The target is holo-[acyl-carrier-protein] synthase from Nitrososphaerota, an enzyme that attaches the phosphopantetheine arm to acyl carrier protein. The site combines helical surface with adjoining loops and mixes charged with aromatic side chains.

Target sequence: MKLLIGIDLQDLKKFRRAVNRSGDRFLKRIFTEREISYCYRFKDPIPHLAARFSAKEAFAKALKPVLEGRVFEWREIEVVSRGGKPVFNFSKRVMDALEKLGISDVELSLSHSGDYAVAVVLVSKC

The binder is a nanobody, numbered sequentially along its chain, that starts as: QVQLQESGGGLVQPGGSLRLSCAASGSVSGIVAMGWYRQVPGKERELVATININGYTYFADSARGRFTISRGNAKNTVYLQMNNLKPEDTAVYYCWSALEDDPDNKTWGQGTQVTVSS

Folding the sequences together gives this model.
């Protein structure tokens, strides 16, 4: 068993500016409709969107050593809430790739505080 | 606890416009987001537009550029302005709302029919 790890940190001021400048085009490139709708149920959706983007980046970083140049779209790496816990919901294409790579478990943790959001992804490879 | 009443649906020719309204009543002080879904018979409901209490908006691709969403002064009414309507926009339109302390659940209206035909 091999462990792969990825971490990502997002500056909330920078992220807020990107959302304000680009609006729906920026959001649609990164997030599913389900992710956007969920985050908009908070008074300030920016920390929640940034944490989810951080999760997608952390996932990509964790897998980079084994992906051999393969790139997934951000929307294929969806973050959903199950029982209040953020978890990944991968597209079929991502799931198939993970199976081929012998990946058995993907764990995610998110947080945000002050001016930052952070995500950590831990991956178990057989 | 929150009740939603849609209005403004009807029959319109292609290229026409309609304005949908949704009024929330009951325990409305906790509403943080409102919006619209639509459903064609035999298909799943699909998102049309969302508006957050602090003015963040999102539109599905099918609505972008043609529809606008706005909130009334009291923040418990939402409007969907639909311009340049197409036959593909024919559906039942449902208003929804979400409470800040229960973000996983939506309250739904009963729906209003929009029919676009020549």
């Amino acid at each position: 068993m091999k462990l792969l790890i990825g971490i990502d940190l997002q500056d909330l001021k920078k992220f807020r500016r990107a959302v304000n400048r680009s609006g729906d085009r920026f959001l649609k490139r990164i997030f599913t409709e389900r992710e956007i709708s969920y985050c908009y149920r908070f008074k300030d959706p920016i920390p929640h969107l940034a944490a989810r983007f951080s999760a997608k980046e952390a996932f990509a970083k964790a897998l980079k050593p084994v992906l051999e140049g393969r790139v997934f779209e951000w929307r294929e790496i969806e973050v959903v809430s199950r029982g209040g816990k953020p978890v990944f919901n991968f597209s079929k294409r991502v799931m198939d790739a993970l199976e081929k790579l012998g990946i058995s478990d993907v764990e995610l943790s998110l947080s945000h505080s002050g001016d930052y959001a952070v995500a950590v992804v831990l991956v178990s490879k057989c | 606890q929150v009740q939603l009443q849609e209005s403004g649906g009807g029959l319109v020719q292609p290229g026409g416009s309609l304005r949908l309204s949704c009024a929330a009543s009951g325990s409305v002080s906790g509403i943080v987001a409102m919006g619209w879904y639509r459903q064609v018979p035999g298909k799943e409901r699909e998102l049309v537009a969302t508006i957050n209490i602090n003015g963040y908006t999102y539109f599905a691709d099918s609505a972008r550029g043609r529809f606008t969403i706005s909130r009334g002064n009291a923040k418990n009414t939402v409007y969907l302005q639909m311009n340049n309507l197409k036959p593909e926009d024919t559906a039942v339109y449902y208003c929804w709302s979400a409470l800040e302390d229960d973000p996983d659940n939506k309250t739904w209206g009963q729906g209003t029919q929009v029919t676009v035909s020549s």

Nothing here has been tested at the bench: structures and binding effects alike are model predictions. Each step makes substitutions in the template, meaning the best design so far.

## Step 1: CDR2 tyrosines

What does Y56W + Y58D do? Binder Tyr56 hydrogen-bonds to target Arg16 and rests on Tyr40, Pro45 and Ile46, while binder Tyr58 lies against target Lys28, Glu33, Ile36 and Tyr40. Predicted affinity falls sharply, and the nanobody cannot be placed reliably. Aspartate may suit the surroundings of target Glu33 and Ile36 poorly, though either substitution could be responsible.

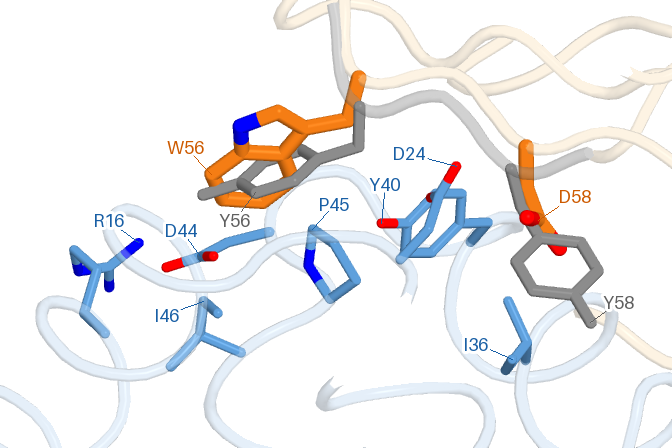
Y56W + Y58D near target Arg16, Ile36 and Tyr40, with old side chains gray, new ones orange and target residues blue. Throughout, dashed lines are the polar contacts of just the one model drawn; the text counts only contacts that most of the models share.

## Step 2: Beside two positive charges

How does I53S + N54R + K106D fare? Binder Ile53 touches target Lys43, binder Asn54 bonds to that lysine's backbone, and binder Lys106 sits against the similarly charged target Arg41. The variant badly underperforms in silico, with no dependable binding geometry. Aspartate should suit target Arg41, but arginine near target Lys43 may introduce a new repulsion.

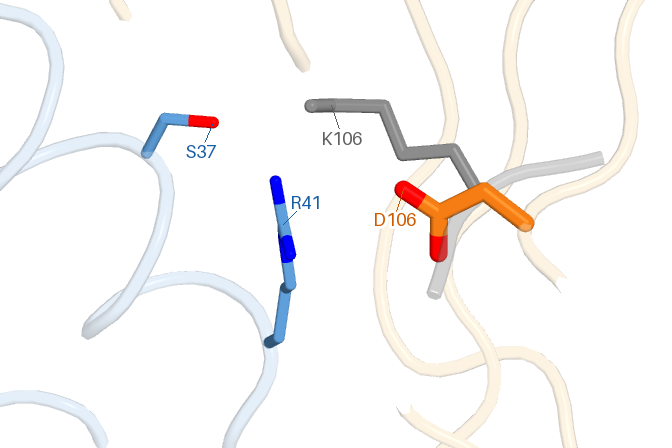
K106D, overlaid on the earlier pose, with target Ser37 and Arg41.

## Step 3: Valine and tryptophans

What follows from N52V + Y56W + P103W? Binder Asn52 hydrogen-bonds to the backbone of target Tyr40 and Phe42. Binder Tyr56 covers target Pro45 and Ile46, and the backbone of binder Pro103 bonds to target Arg41. The trio is predicted to destabilize the complex severely, leaving its arrangement uncertain. Valine cannot make asparagine's side-chain bonds, and the tryptophans may crowd the interface.

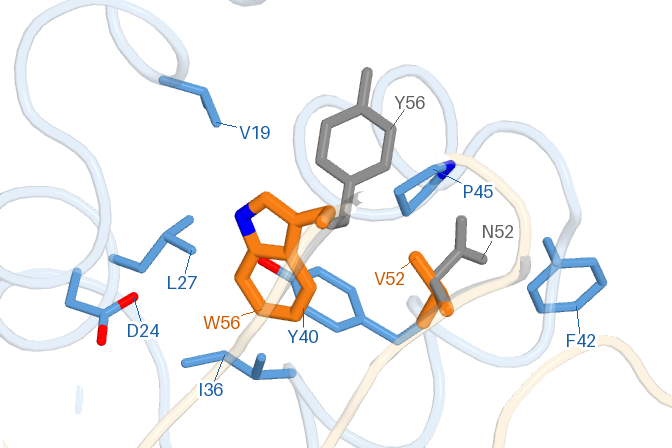
Y56W + N52V, overlaid on the earlier pose, with target Tyr40, Phe42 and Pro45.

## Step 4: CDR2 threonines

What about T50I + T57M? Binder Thr50 leans on target Tyr40, while binder Thr57 only grazes target Asp24 and Tyr40. The pair is predicted to boost binding and becomes the template. Binder Ile50 reaches target Ser37 as well as Tyr40, whereas binder Met57 stays peripheral. Fuller nonpolar packing is a plausible reason, although neither substitution is tested alone.

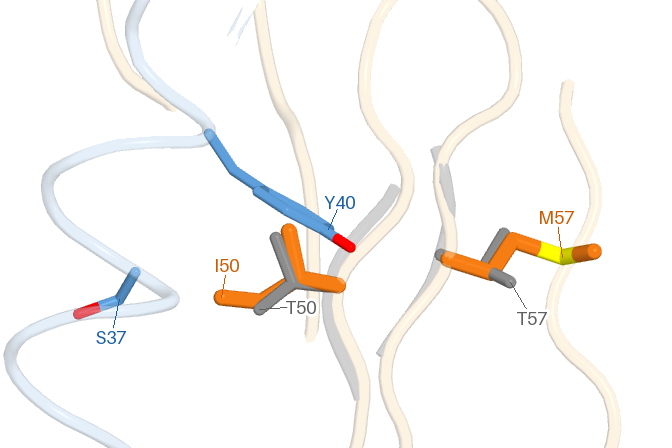
T50I + T57M with target Ser37 and Tyr40.

## Step 5: The tyrosine pair

How does Y56W + Y58R compare? Binder Tyr56 and Tyr58 both contact target Tyr40, and the latter also meets target Leu27, Lys28, Glu33 and Ile36. This variant is expected to be a much weaker binder, and no trustworthy complex emerges. Neither charge has substituted for the ring at binder position 58, but Y56W clouds both comparisons.

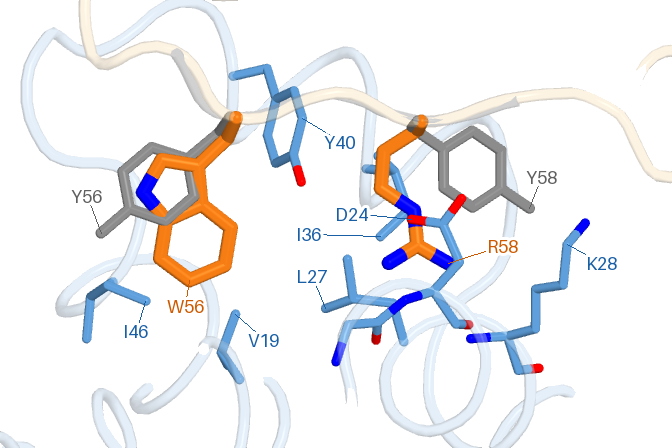
Y58R + Y56W, overlaid on the earlier pose, with target Lys28, Ile36 and Tyr40.

## Step 6: An isomer

Does I53L matter? Binder Ile53 rests against target Lys43, and leucine merely moves its branch point. Predicted affinity falls steeply. Binder Leu53 only skims the lysine, while binder Tyr37 gains a hydrogen bond to target Ser37. These small shifts do not explain so large a loss.

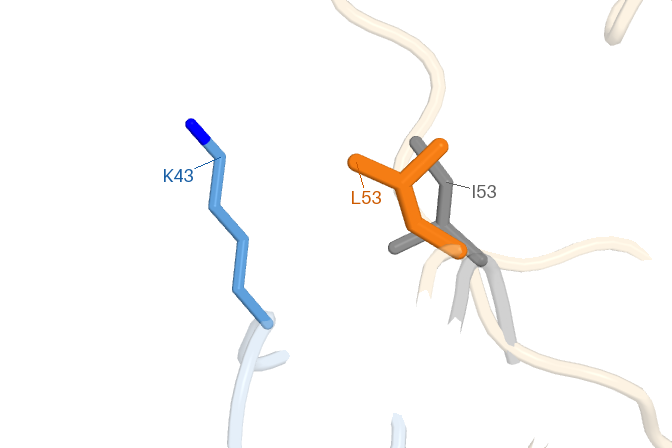
I53L with target Lys43.

## Step 7: A CDR1 alanine

What does A33L change? In the template, binder Ala33 just brushes target Tyr40. The variant outperforms in silico and is carried forward. Binder Leu33 fits against target Ser37, Tyr40 and Arg41, probably filling space that alanine leaves empty. Binder Met57 also gains a backbone hydrogen bond to target Tyr40, though binder Glu100 loses its salt bridge to target Lys43.

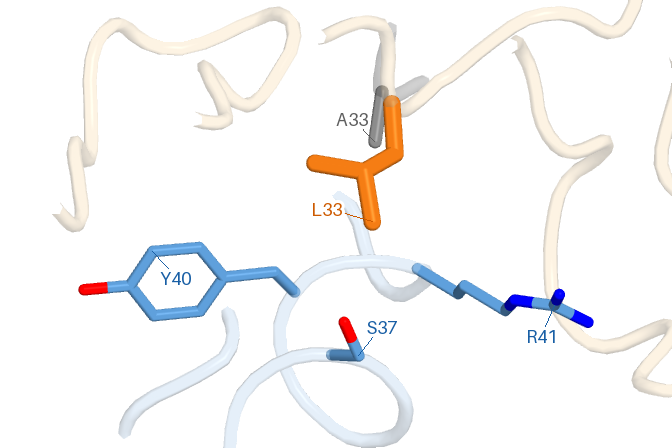
A33L with target Ser37, Tyr40 and Arg41.

## Step 8: Serine and tryptophan

What comes of N52S + Y58W? Binder Asn52 bonds to the backbone of target Tyr40 and Phe42, and binder Tyr58 contacts target Asp24, Lys28, Glu33 and Ile36. The pair is predicted to diminish binding greatly, with no clear docking position. Serine may be too short for those bonds, or tryptophan too broad for the tyrosine's space.

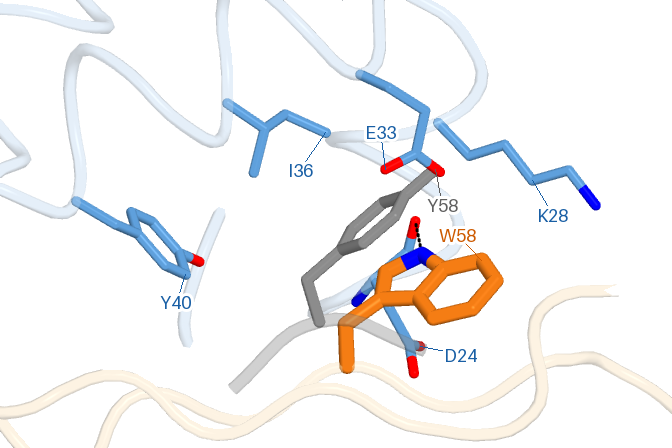
Y58W with target Asp24, Lys28, Glu33, Ile36 and Tyr40.

## Step 9: CDR2 and CDR3 together

Where does N52M + A98E + D101M lead? Binder Asn52 holds the target backbone, while binder Ala98 and Asp101 touch target Arg41 and Phe42 respectively. A far weaker binder is expected, and its placement is unresolved. Methionine lacks asparagine's amide, and glutamate may not fit where alanine does, despite its complementary charge.

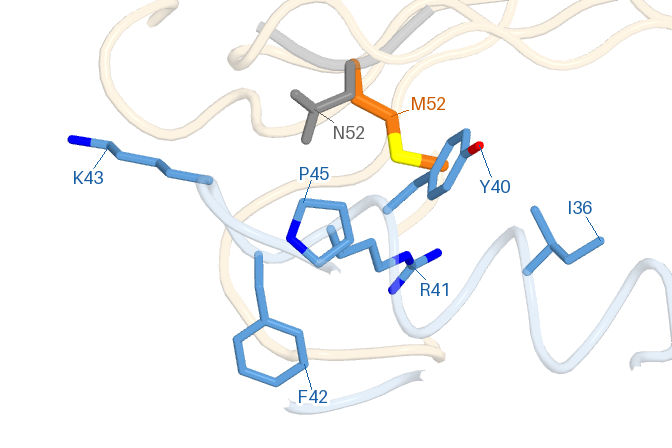
N52M, overlaid on the earlier pose, with target Tyr40, Arg41, Phe42 and Lys43.

## Step 10: Along CDR3

What is the effect of W96T + L99S + K106P? Binder Trp96 lightly contacts target Ser37 and Arg41, binder Leu99 grazes that arginine, and binder Lys106 holds a positive charge near it. Predicted affinity rises markedly, making this the new template.

Binder Pro106 nestles against target Arg41, while binder Thr96 and Ser99 make little or no contact. Binder Glu100 gains a backbone-to-backbone bond with target Arg41 and binder Tyr37 bonds to target Ser37, although binder Met57 and Asp102 lose backbone bonds. Relieved repulsion and a reshaped loop may both help, but the credit cannot be divided.

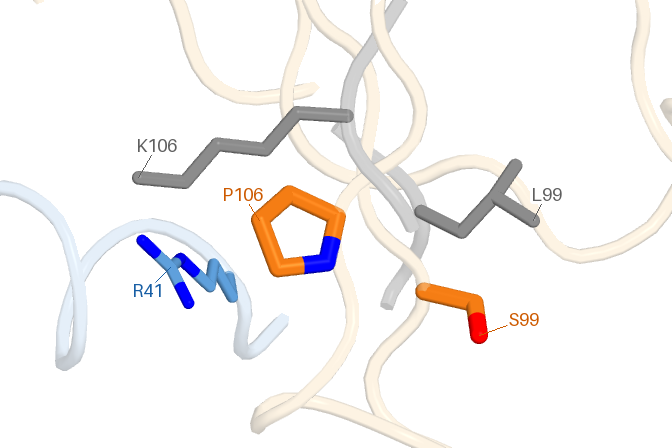
K106P + L99S with target Arg41.

## Step 11: An arginine in CDR2

What happens with Y56R alone? Binder Tyr56 lies across target Tyr40, Pro45 and Ile46. Predicted affinity is essentially unchanged, so the template stays. Binder Arg56 keeps those contacts, presumably through its long aliphatic stem. Its new hydrogen bond to target Asn20 may be offset by repulsion from target Arg16.

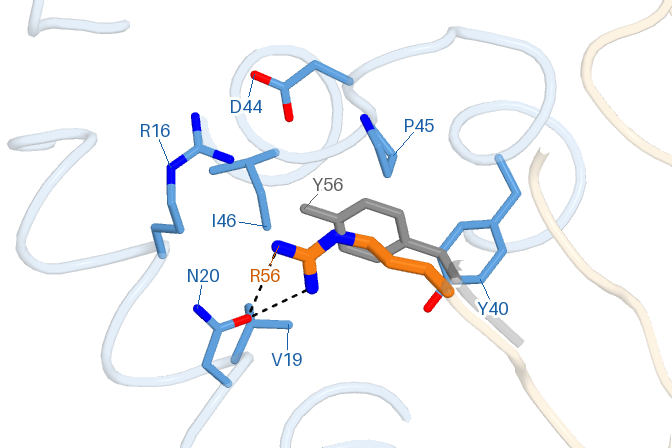
Y56R with target Arg16, Asn20, Tyr40, Pro45 and Ile46.

## Step 12: Polar side chains

How does L33Q + N52Q + Y58H perform? Binder Leu33 contacts target Tyr40 and Arg41, binder Asn52 bonds to the backbone of target Tyr40 and Phe42, and binder Tyr58 covers target Ile36 and its neighbors. The variant underperforms by a wide margin in silico.

Binder Gln33 bonds to the target backbone at Ser37 and Tyr40, binder Gln52 at Phe42 and Lys43, and binder His58 to target Asp24 and Glu33. Yet binder positions 33, 50 and 58 all lose their packing against target Tyr40, which the new bonds apparently cannot replace.

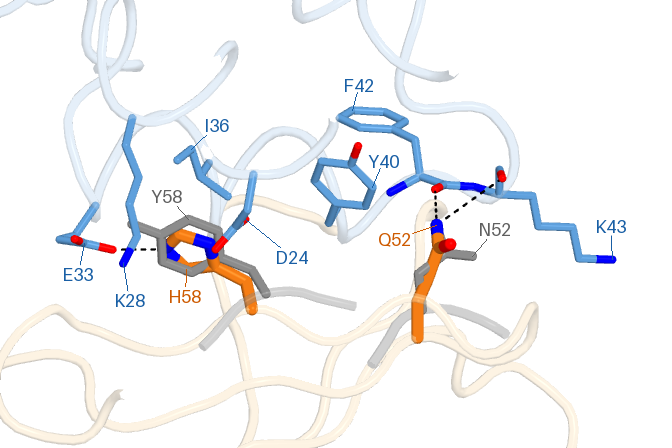
Y58H + N52Q with target Asp24, Glu33, Tyr40, Phe42 and Lys43.

## Step 13: An aspartate in CDR2

What does I53D bring? Binder Ile53 now makes only glancing contact with target Lys43. The variant performs about as well as the template in silico and is not adopted. Binder Asp53 stays marginal, forming no salt bridge, and binder Asn52 loses its bond to target Tyr40. This tolerance leaves the I53L result, on an earlier template, unexplained.

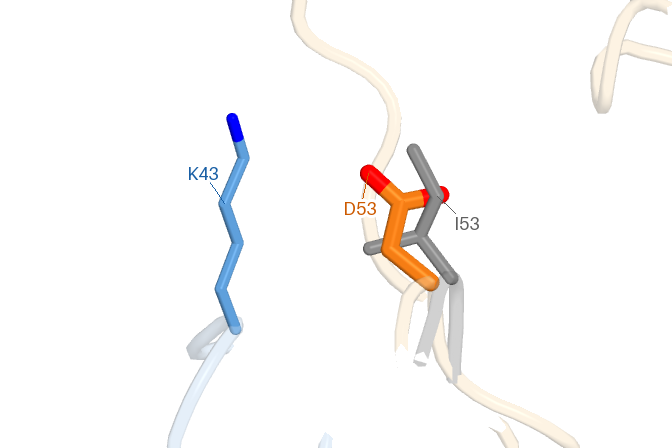
I53D with target Lys43.

## Step 14: Leucine and glycine

What results from N52L + Y58G? Binder Asn52 bonds to the target backbone, and binder Tyr58 spans target Lys28, Glu33, Ile36 and Tyr40. The pair is predicted to destabilize the complex greatly, and no convincing pose is found. Removing an amide and an entire ring probably strips away two supports at once.

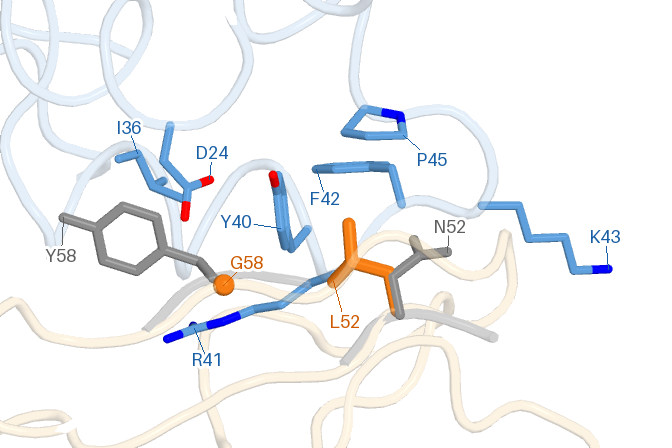
N52L + Y58G, overlaid on the earlier pose, with target Ile36, Tyr40 and Phe42.

## Step 15: Threonine and histidine

How does the complex respond to Y56T + P103H? Binder Tyr56 covers target Tyr40, Pro45 and Ile46, while binder Pro103 sits against target Tyr38, Arg41 and Phe42. Predicted affinity falls a long way. Binder Thr56 misses target Ile46. Binder His103 keeps its backbone bond to target Arg41 but now lies against Gly83 and Gly84. Lost hydrophobic contact at either position may be the cause.

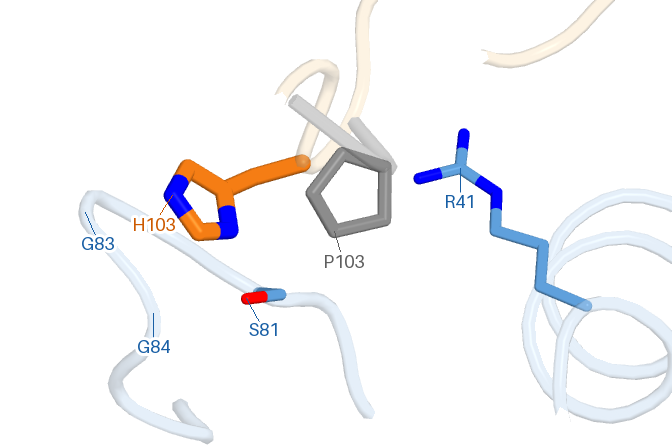
P103H, with the old binder overlaid on the new pose, near target Arg41, Ser81, Gly83 and Gly84.

## Step 16: Across the CDRs

What about V32Q + Y56W + E100L? Binder Val32 touches target Arg41, Phe42 and Lys43, and binder Tyr56 rests on target Tyr40, Pro45 and Ile46. Binder Glu100 bonds to the backbone of target Arg41 and Lys43. The set is predicted to diminish binding substantially. Binder Trp56 keeps the tyrosine's contacts, but binder Gln32 loses target Phe42 and binder Leu100 loses both bonds, suggesting a looser hold on this loop.

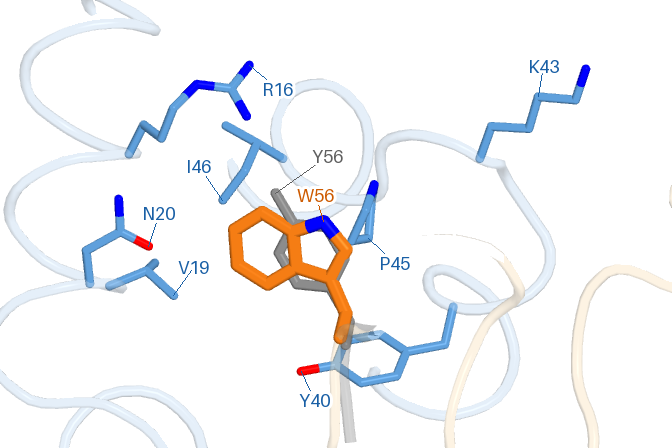
Y56W with target Arg16, Tyr40, Pro45 and Ile46.

## Step 17: Asparagine and leucine

What does Y58N + P103L do? Binder Tyr58 meets target Lys28, Glu33, Ile36 and Tyr40, and binder Pro103 meets target Tyr38, Arg41 and Phe42. The result is expected to be a much weaker binder, with no well-defined placement. Asparagine offers less surface, and leucine may loosen a loop that proline stiffens.

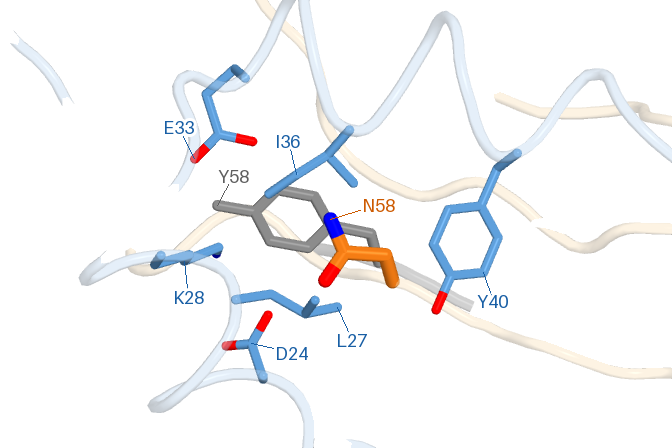
Y58N with target Lys28, Glu33, Ile36 and Tyr40.

## What the target wants

The best design comes from step 10 and carries A33L + T50I + T57M + W96T + L99S + K106P. It far outperforms the start in silico, and its interface is modelled with confidence.

Final sequence: QVQLQESGGGLVQPGGSLRLSCAASGSVSGIVLMGWYRQVPGKERELVAIININGYMYFADSARGRFTISRGNAKNTVYLQMNNLKPEDTAVYYCTSASEDDPDNPTWGQGTQVTVSS

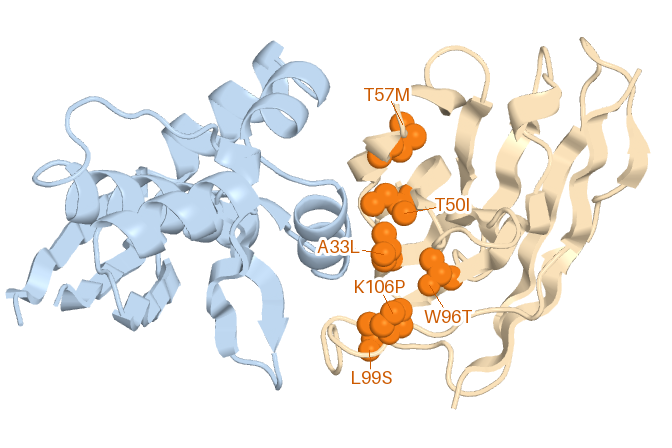
The final complex, with the target pale blue, the binder pale orange and side chains that differ from the start as orange spheres.

The predictions favor close packing around target Tyr40 and Arg41, with branched hydrophobic side chains at binder positions 33 and 50 and an uncharged residue such as proline at 106. Binder position 56 appears to need enough reach to cover target Pro45 and Ile46, which tyrosine and arginine both supply. Binder Asn52, Asn54 and Glu100 hydrogen-bond to the target backbone from Tyr40 to Lys43, while binder Asp61 and Arg64 form salt bridges with target Lys28 and Asp24.

The predictions also favor keeping binder Asn52, Tyr58 and Pro103, and avoiding tryptophan at 56. Every variant that departs from this fares far worse, though always with other substitutions present. Leucine at binder position 53 is disfavored, as, apparently, is trading the packing around target Tyr40 for extra hydrogen bonds.